# An antibody Fv against pyruvate carboxylase subunit B

The target was pyruvate carboxylase subunit B from Geoglobus acetivorans, represented by a sequence that may be a single domain of the protein. The site in question comprised two helical stretches and the short loop joining them.

Target sequence: MSVYHDLKKSLEKYFEDVREGGFSYKRIEWELDNLIYPYIGNFLATGDISRDEARELFRYCEERLKEFREDL

The binder was an antibody Fv with a heavy chain (HC) and a light chain (LC). Residues were numbered sequentially along each chain, and those without an HC or LC label belonged to the target.

Starting design: VH: QVQLVQSGAEVKKPGASVKVSCKASGYTFDALNLNWVRQAPGQGLEWMGWIFTGDGNTNYAQKVQGRVTMTADTSTSTAYMDLRSLRSDDTAVYYCARIYVSPSEDAGIKMDVWGQGTTVTVSS VL: DIVMTQTPLSLSVTPGQPASISCKSSQSLLDSDGINRLYWYLQKPGQPPQLLIYEASNRESGVPDRFSGSGSGTDFTLKISRVEAEDVGIYYCMQHLQKTFTFGQGTKVEIK

The two are predicted to dock like this:
Amino acid sequence: MSVYHDLKKSLEKYFEDVREGGFSYKRIEWELDNLIYPYIGNFLATGDISRDEARELFRYCEERLKEFREDL
Amino acid sequence: QVQLVQSGAEVKKPGASVKVSCKASGYTFDALNLNWVRQAPGQGLEWMGWIFTGDGNTNYAQKVQGRVTMTADTSTSTAYMDLRSLRSDDTAVYYCARIYVSPSEDAGIKMDVWGQGTTVTVSS
Amino acid sequence: DIVMTQTPLSLSVTPGQPASISCKSSQSLLDSDGINRLYWYLQKPGQPPQLLIYEASNRESGVPDRFSGSGSGTDFTLKISRVEAEDVGIYYCMQHLQKTFTFGQGTKVEIK
């Protein structure tokens, strides 16, 4: 099982949990910027995921974050 | 804002060990990929290795392999570089520096924030 | 082992004139994703290194646009279009291909 697959599963679970918990857009954005994106980035920097895989994970997170916008 | 603050200067004899600390603030330490780089007096920069604090993985430069141990304490947001069996040519300023990856489309990898440096002097 | 060679090792520049620093690697720094793993740093007197250019040609935030990086594969150049007094220091190129890092020997830039 690849590091990319493990990260993707963790992110899917994260977004399920924050949706069920009713977290605000601002709280989720903070966790992405300060916890999740640095964590993904470190696996790219160590070579455990490819640049394309990192881009995919970042894109996934940004698309999921849009689901929590207040102006929708 | 992100800062890396290192421990103070050290004077050691050949054969001793030194442990340099690097405390992170303004950034979540659990997701830190931290490099150690040294610079001998009047010389260029020399990479020593890195530690990924998320899983404890390390990678050491061949020149210091077997003499260096890099560790981290997430409860204090502090990384450590322990260099053993010191020689006079280990006299240098030791820097910690983080790797950052931009979560933008370029996913750019960069070593952007450096500590202030720790002077280690090894003399008989 | 990737060897990084800078030329010149020392450069004395009249204020306002351009400067150019070459960096050559012993093997290609072009990764499989089409990105050159080449970086430029400035170390001003008494300071830690500061990032100027990442991945060959991208200027770090806050770096003046008089600094530019170019090149691909094994040959890279840092250019300063008009050197200012604050640009004095030692310039390093660095490679980050795969899991290692290697610095060039440095280029000292002075104002004459």

All structures and binding changes came from a prediction model, and none was measured. Each candidate was made from the best design so far, called the reference, and compared with it. The first reference was the starting design, which the model could not place on the target with confidence.

## CDR-H3 and the light-chain loops

Had HC S102L + LC K99R been adopted, the target would have been held more weakly, according to the prediction. The first mutation put a greasy side chain in place of a small polar one in CDR-H3, and the second exchanged one positive residue for another in CDR-L3. Neither candidate nor reference had a dependable binding mode, so contacts offered no explanation.

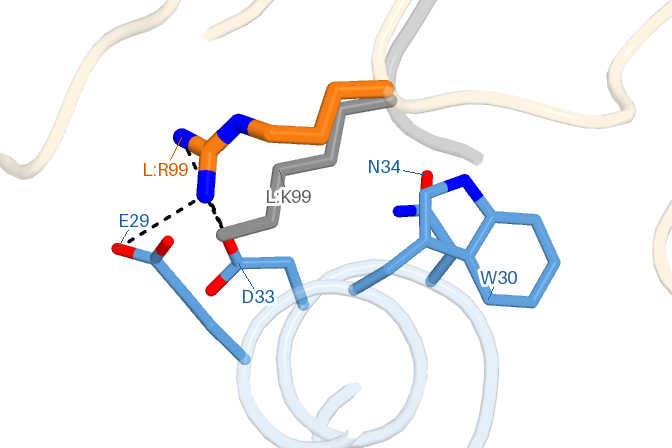
LC K99R near target E29, W30, D33 and N34, with the old binder laid onto the new pose, the old side chain in gray, the new one in orange and target residues in blue. In every panel, a dashed line is a polar contact in that particular model; the discussion ignores those that don't recur across predictions.

The candidate LC D33R was modelled as a looser binder than the reference. It reversed a charge in CDR-L1, but the placement of the Fv remained uncertain, and no particular repulsion could be blamed.

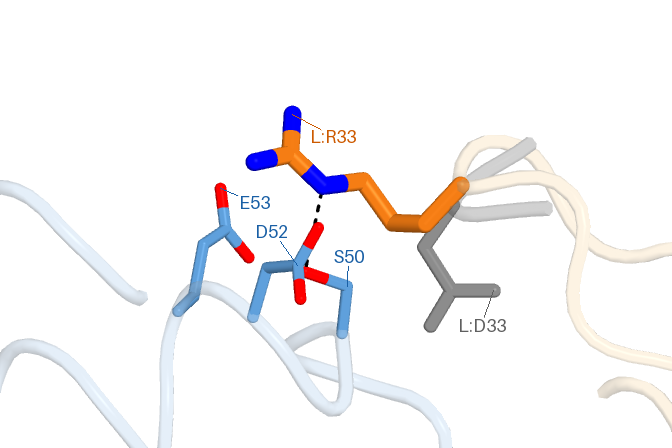
LC D33R near target S50, D52 and E53, with the old binder laid onto the new pose.

The mutations HC S102L + HC A107Q compromised predicted affinity. Both enlarged small CDR-H3 residues, one with a hydrocarbon branch and the other with a polar amide. Again no reliable complex emerged, and their effects could not be separated.

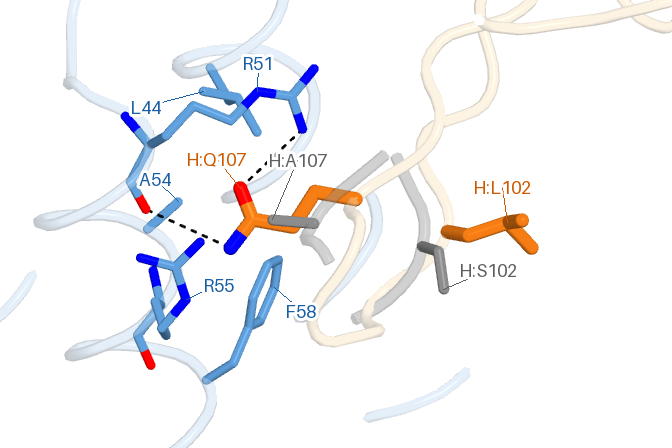
HC S102L + HC A107Q with target L44, R51, A54, R55 and F58.

With HC V101D + HC E105Q + LC E55K, the target was expected to be held more weakly. This set added a negative charge and removed another in CDR-H3, and reversed a charge in CDR-L2. The binding mode stayed unresolved, and the starting design remained the reference.

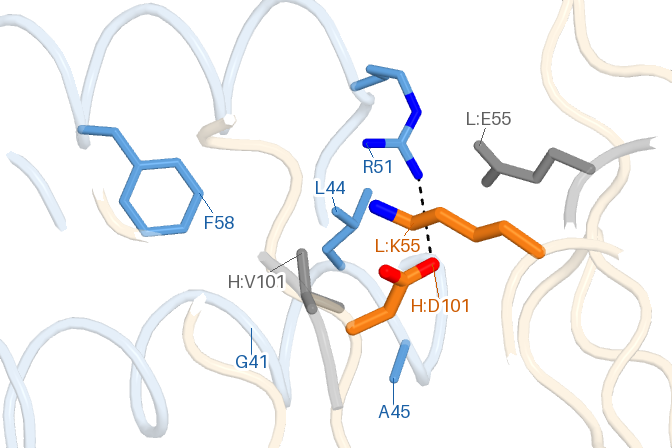
HC V101D and LC E55K with target G41, L44, A45, R51 and F58.

## HC position 107 and the two helices

The candidate HC A107W was predicted to bind far more tightly than the reference. The alanine design had lacked a credible placement, whereas the tryptophan settled against Y37, I40, G41 and L44 on one helix and R51, A54, R55 and F58 on the other.

This surface suited a large, flat ring. Glycine and alanine left room between bulkier neighbours, the aliphatic and aromatic residues supplied a nonpolar lining, and arginine side chains could lie alongside an indole. The tryptophan probably anchored the Fv by bridging the two helices. This candidate became the reference.

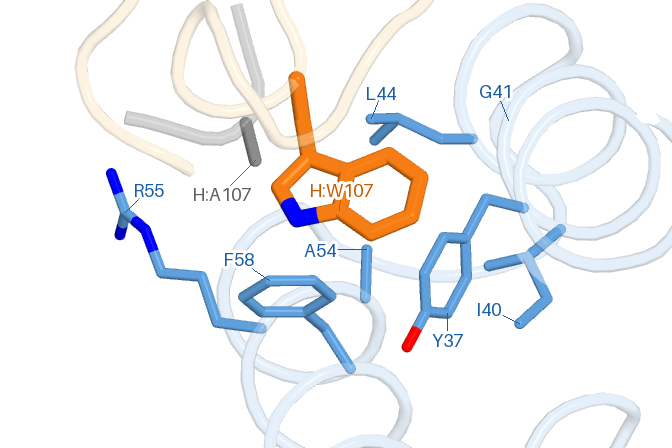
HC A107W with target Y37, I40, G41, L44, A54, R55 and F58.

The mutations HC W107P + LC N36S + LC R37M severely compromised predicted affinity. The proline still lay against R51, R55 and F58 and made a backbone hydrogen bond to R51, but the contacts with Y37, I40, G41, L44 and A54 disappeared. So did a salt bridge from HC D106 to R55.

In CDR-L1, position 36 had no persistent contact in either form, while LC R37M replaced a positive charge close to R51 with a methionine that only grazed it. New contacts appeared between HC F52 and F43, HC E105 and R55, and LC D31 and R51, without making up the deficit. Loss of the indole was the likeliest cause, although this candidate did not isolate it.

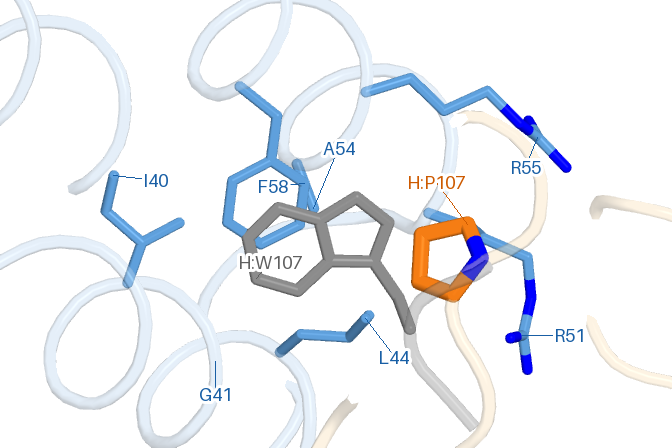
HC W107P with target I40, G41, L44, R51, A54, R55 and F58.

Had HC W107Y been adopted alone, the modelled hold on the target would have been far weaker. The broad contact across both helices gave way to a complex that could no longer be placed reliably. Aromatic character alone evidently did not suffice: tyrosine's smaller ring and polar tip presumably fitted this surface less well than the fused rings of tryptophan, which was retained.

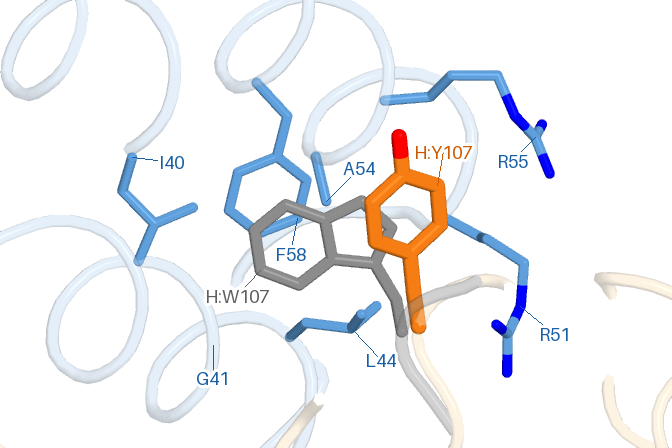
HC W107Y with target I40, G41, L44, R51, A54, R55 and F58.

## CDR-H1, CDR-H2 and CDR-L1 around the site

The candidate HC N33K + LC D33A was predicted to be looser than the reference. In CDR-H1, the asparagine had rested against N42 and made a backbone hydrogen bond with it. The lysine also touched N42, bonded to its backbone and reached T46. In CDR-L1, the alanine preserved the aspartate's contact with R51 but could not preserve its salt bridge.

That lost charge pair may have mattered, but LC D31 took up a salt bridge with R51, and HC W107 gained a hydrogen bond to the A54 backbone. The contacts therefore gave no clear account of the decline, and neither mutation was kept.

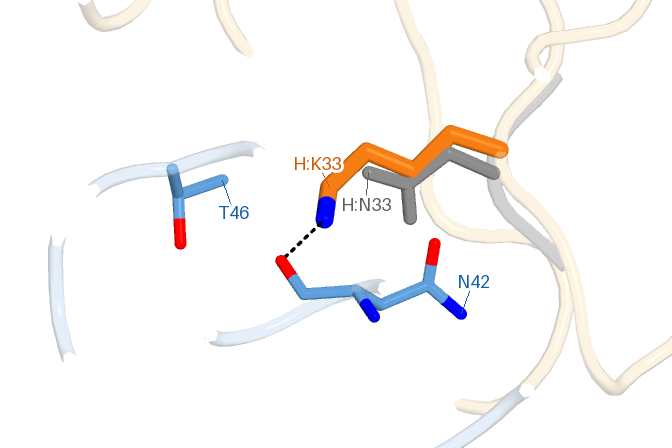
HC N33K with target N42 and T46.

The mutations HC L32N + HC G108P boosted predicted affinity. The CDR-H1 leucine had leaned on P38, and the CDR-H3 glycine had brushed R51, whereas neither replacement made a lasting contact. HC A31 also left P38 and HC N33 lost its packing against N42, while HC T28 gained a hydrogen bond to N34.

These changes did not readily explain an improvement. Proline restricts backbone motion and might have steadied the loop beside HC W107, but neither mutation was tested alone. Both entered the new reference.

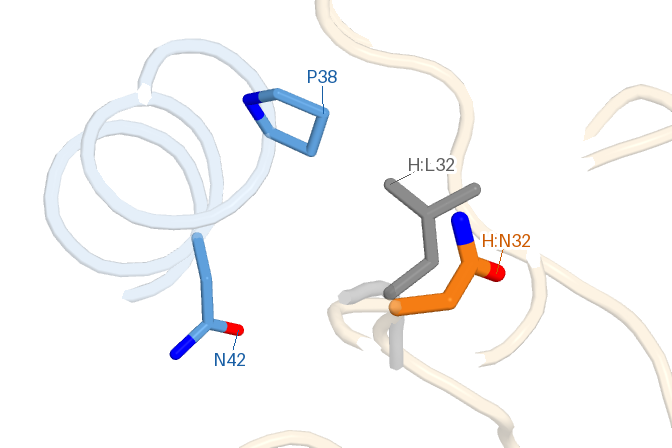
HC L32N with target P38 and N42.

With HC G54S, the target was expected to be held about equally tightly. The CDR-H2 glycine had made no consistent contact, and the serine only skimmed Y39. The hydrogen bond from HC T28 to N34 vanished with no evident penalty, suggesting that it contributed little. The reference was unchanged.

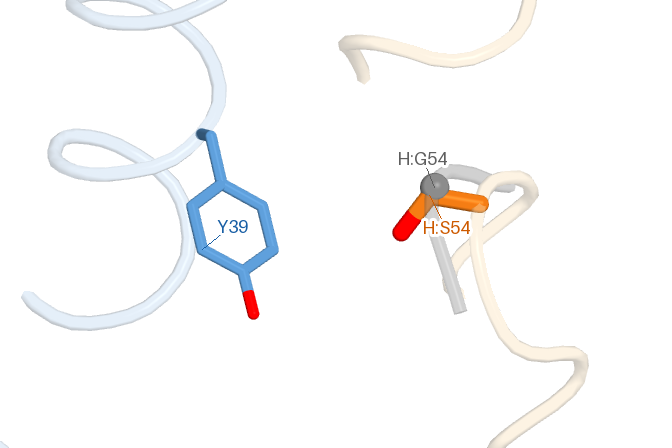
HC G54S with target Y39.

The candidate HC F29S + HC I99V + LC D31Y was modelled as a tighter binder than the reference. In CDR-H1, the phenylalanine had not engaged the target, whereas the serine met N34 and formed a hydrogen bond with it. In CDR-H3, shortening isoleucine to valine removed a marginal contact with A45. In CDR-L1, the aspartate had lacked a regular partner, but the tyrosine lay against G47 and hydrogen-bonded to the backbone of G47 and I49.

Tyrosine plausibly suited this connecting loop because glycine allowed a ring to approach closely and the exposed backbone offered polar partners. Elsewhere, HC N32 bonded to N42, LC R37 bonded to the L44 backbone, and HC F52 shifted from Y39 to T46. The contacts of HC T28 with N34 and HC W107 with Y37 were lost. The gain could not be assigned to any one mutation, and all three were carried into the reference.

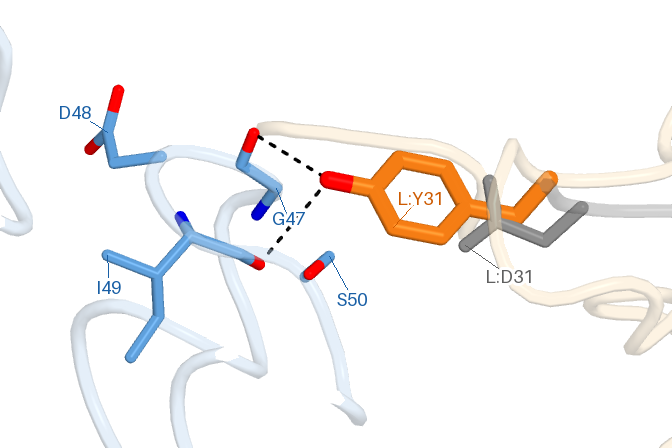
LC D31Y with target G47, D48, I49 and S50.

The HC G54S mutation, made in this new background, left predicted affinity about the same. Where glycine had no persistent contact, serine came just within reach of Y39 and N42. The position appeared to lie at the rim, where a small side chain was tolerated but added little, and the glycine stayed.

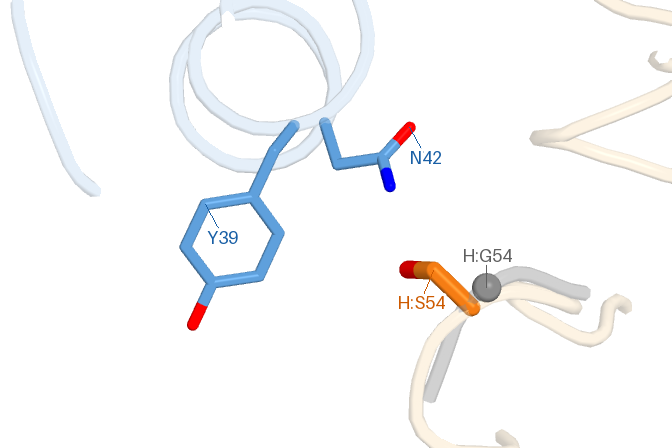
HC G54S with target Y39 and N42.

## Side chains in CDR-L1 and CDR-H3

Had LC L30V been adopted, the predicted hold on the target would have been much the same. Neither leucine nor valine at this CDR-L1 position engaged the target, so trimming the side chain probably left the binding surface intact. The mutation was not kept.

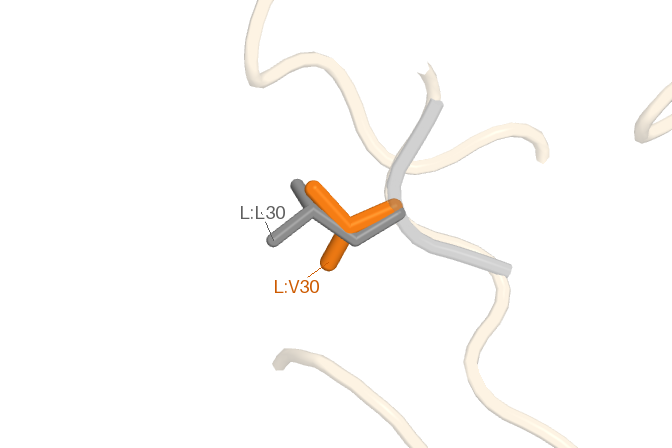
LC L30V, with no target residue close enough to be drawn.

The candidate HC E105A was predicted to be looser than the reference. Neither side chain at this CDR-H3 position made a sustained target contact, and the differences appeared elsewhere. HC S29 lost its packing and original hydrogen bond with N34, bonding to that residue's backbone instead. The bond to N42 passed from HC N32 to HC N33, and HC F52 gained contact with P38. An indirect effect on loop shape or overall charge was possible, but the contacts did not settle the cause. The glutamate was retained.

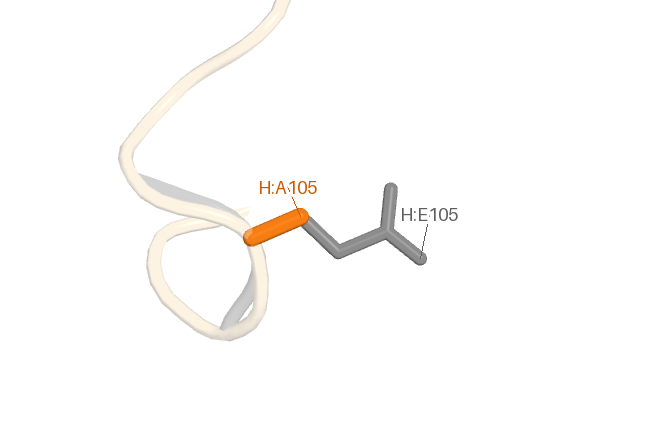
HC E105A, with no target residue close enough to be drawn.

The LC R37M mutation, this time alone, compromised predicted affinity. The CDR-L1 arginine had hydrogen-bonded to the backbone of L44 and A45, whereas methionine made only glancing contact with R51. Carbonyls near the end of a helix are good acceptors for a guanidinium group, and methionine had no equivalent donors, which probably explained part of the loss. HC S29 also disengaged from N34, the N42 bond moved from HC N32 to HC N33, and HC F52 picked up Y39. The arginine stayed.

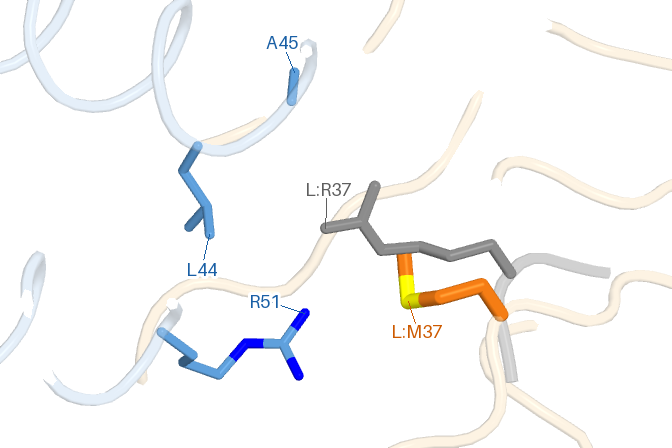
LC R37M with target L44, A45 and R51.

## The assembled interface

The best design carried HC F29S + HC L32N + HC I99V + HC A107W + HC G108P + LC D31Y. It had a confidently modelled interface and was predicted to bind far more tightly than the starting design.

Final design: VH: QVQLVQSGAEVKKPGASVKVSCKASGYTSDANNLNWVRQAPGQGLEWMGWIFTGDGNTNYAQKVQGRVTMTADTSTSTAYMDLRSLRSDDTAVYYCARVYVSPSEDWPIKMDVWGQGTTVTVSS VL: DIVMTQTPLSLSVTPGQPASISCKSSQSLLYSDGINRLYWYLQKPGQPPQLLIYEASNRESGVPDRFSGSGSGTDFTLKISRVEAEDVGIYYCMQHLQKTFTFGQGTKVEIK

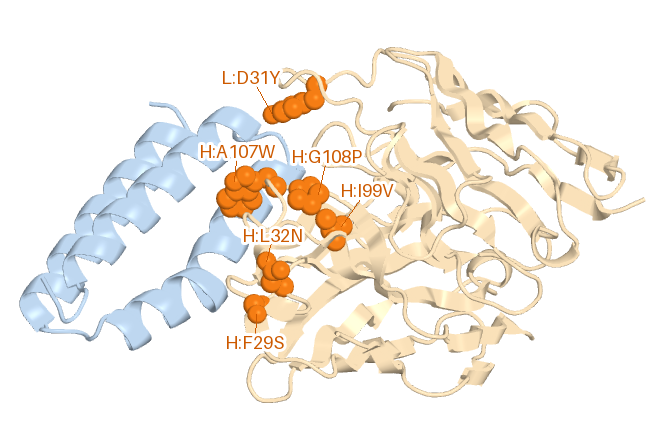
The whole final complex, with the target in pale blue, the binder in pale orange and the side chains that differ from the start as orange spheres.

Above all, the predictions favored tryptophan at HC 107, covering I40, G41, L44, R51, A54, R55 and F58 and hydrogen-bonding to the A54 backbone. Nonpolar CDR-H3 residues surrounded it: HC V101 against G41 and L44, HC P103 against Y37 and F58, and HC I109 against L44 and A45. The aromatic HC W50 and HC F52 covered T46, with the latter also reaching N42.

Around this core, the favored design offered hydrogen-bonding groups to exposed backbone: LC R37 to L44 and A45, LC H96 to A45, and LC Y31 to G47 and I49. The small polar HC S29 and HC N32 met N34 and N42, respectively. Opposite charges paired HC D106 with R55, LC E55 with R51, and LC K99 with D48, while LC D33 rested against R51. Most of these assignments came from the final model and were not tested singly.

The predictions argued against smaller residues at HC 107, even tyrosine, against methionine in place of LC R37, and against alanine in place of HC E105 despite its lack of direct contact. Modest changes at HC 54 and LC 30 offered no advantage. The favored binder placed a large indole between the helices, supported it with nonpolar neighbours, and matched the polar groups and charges around the edge.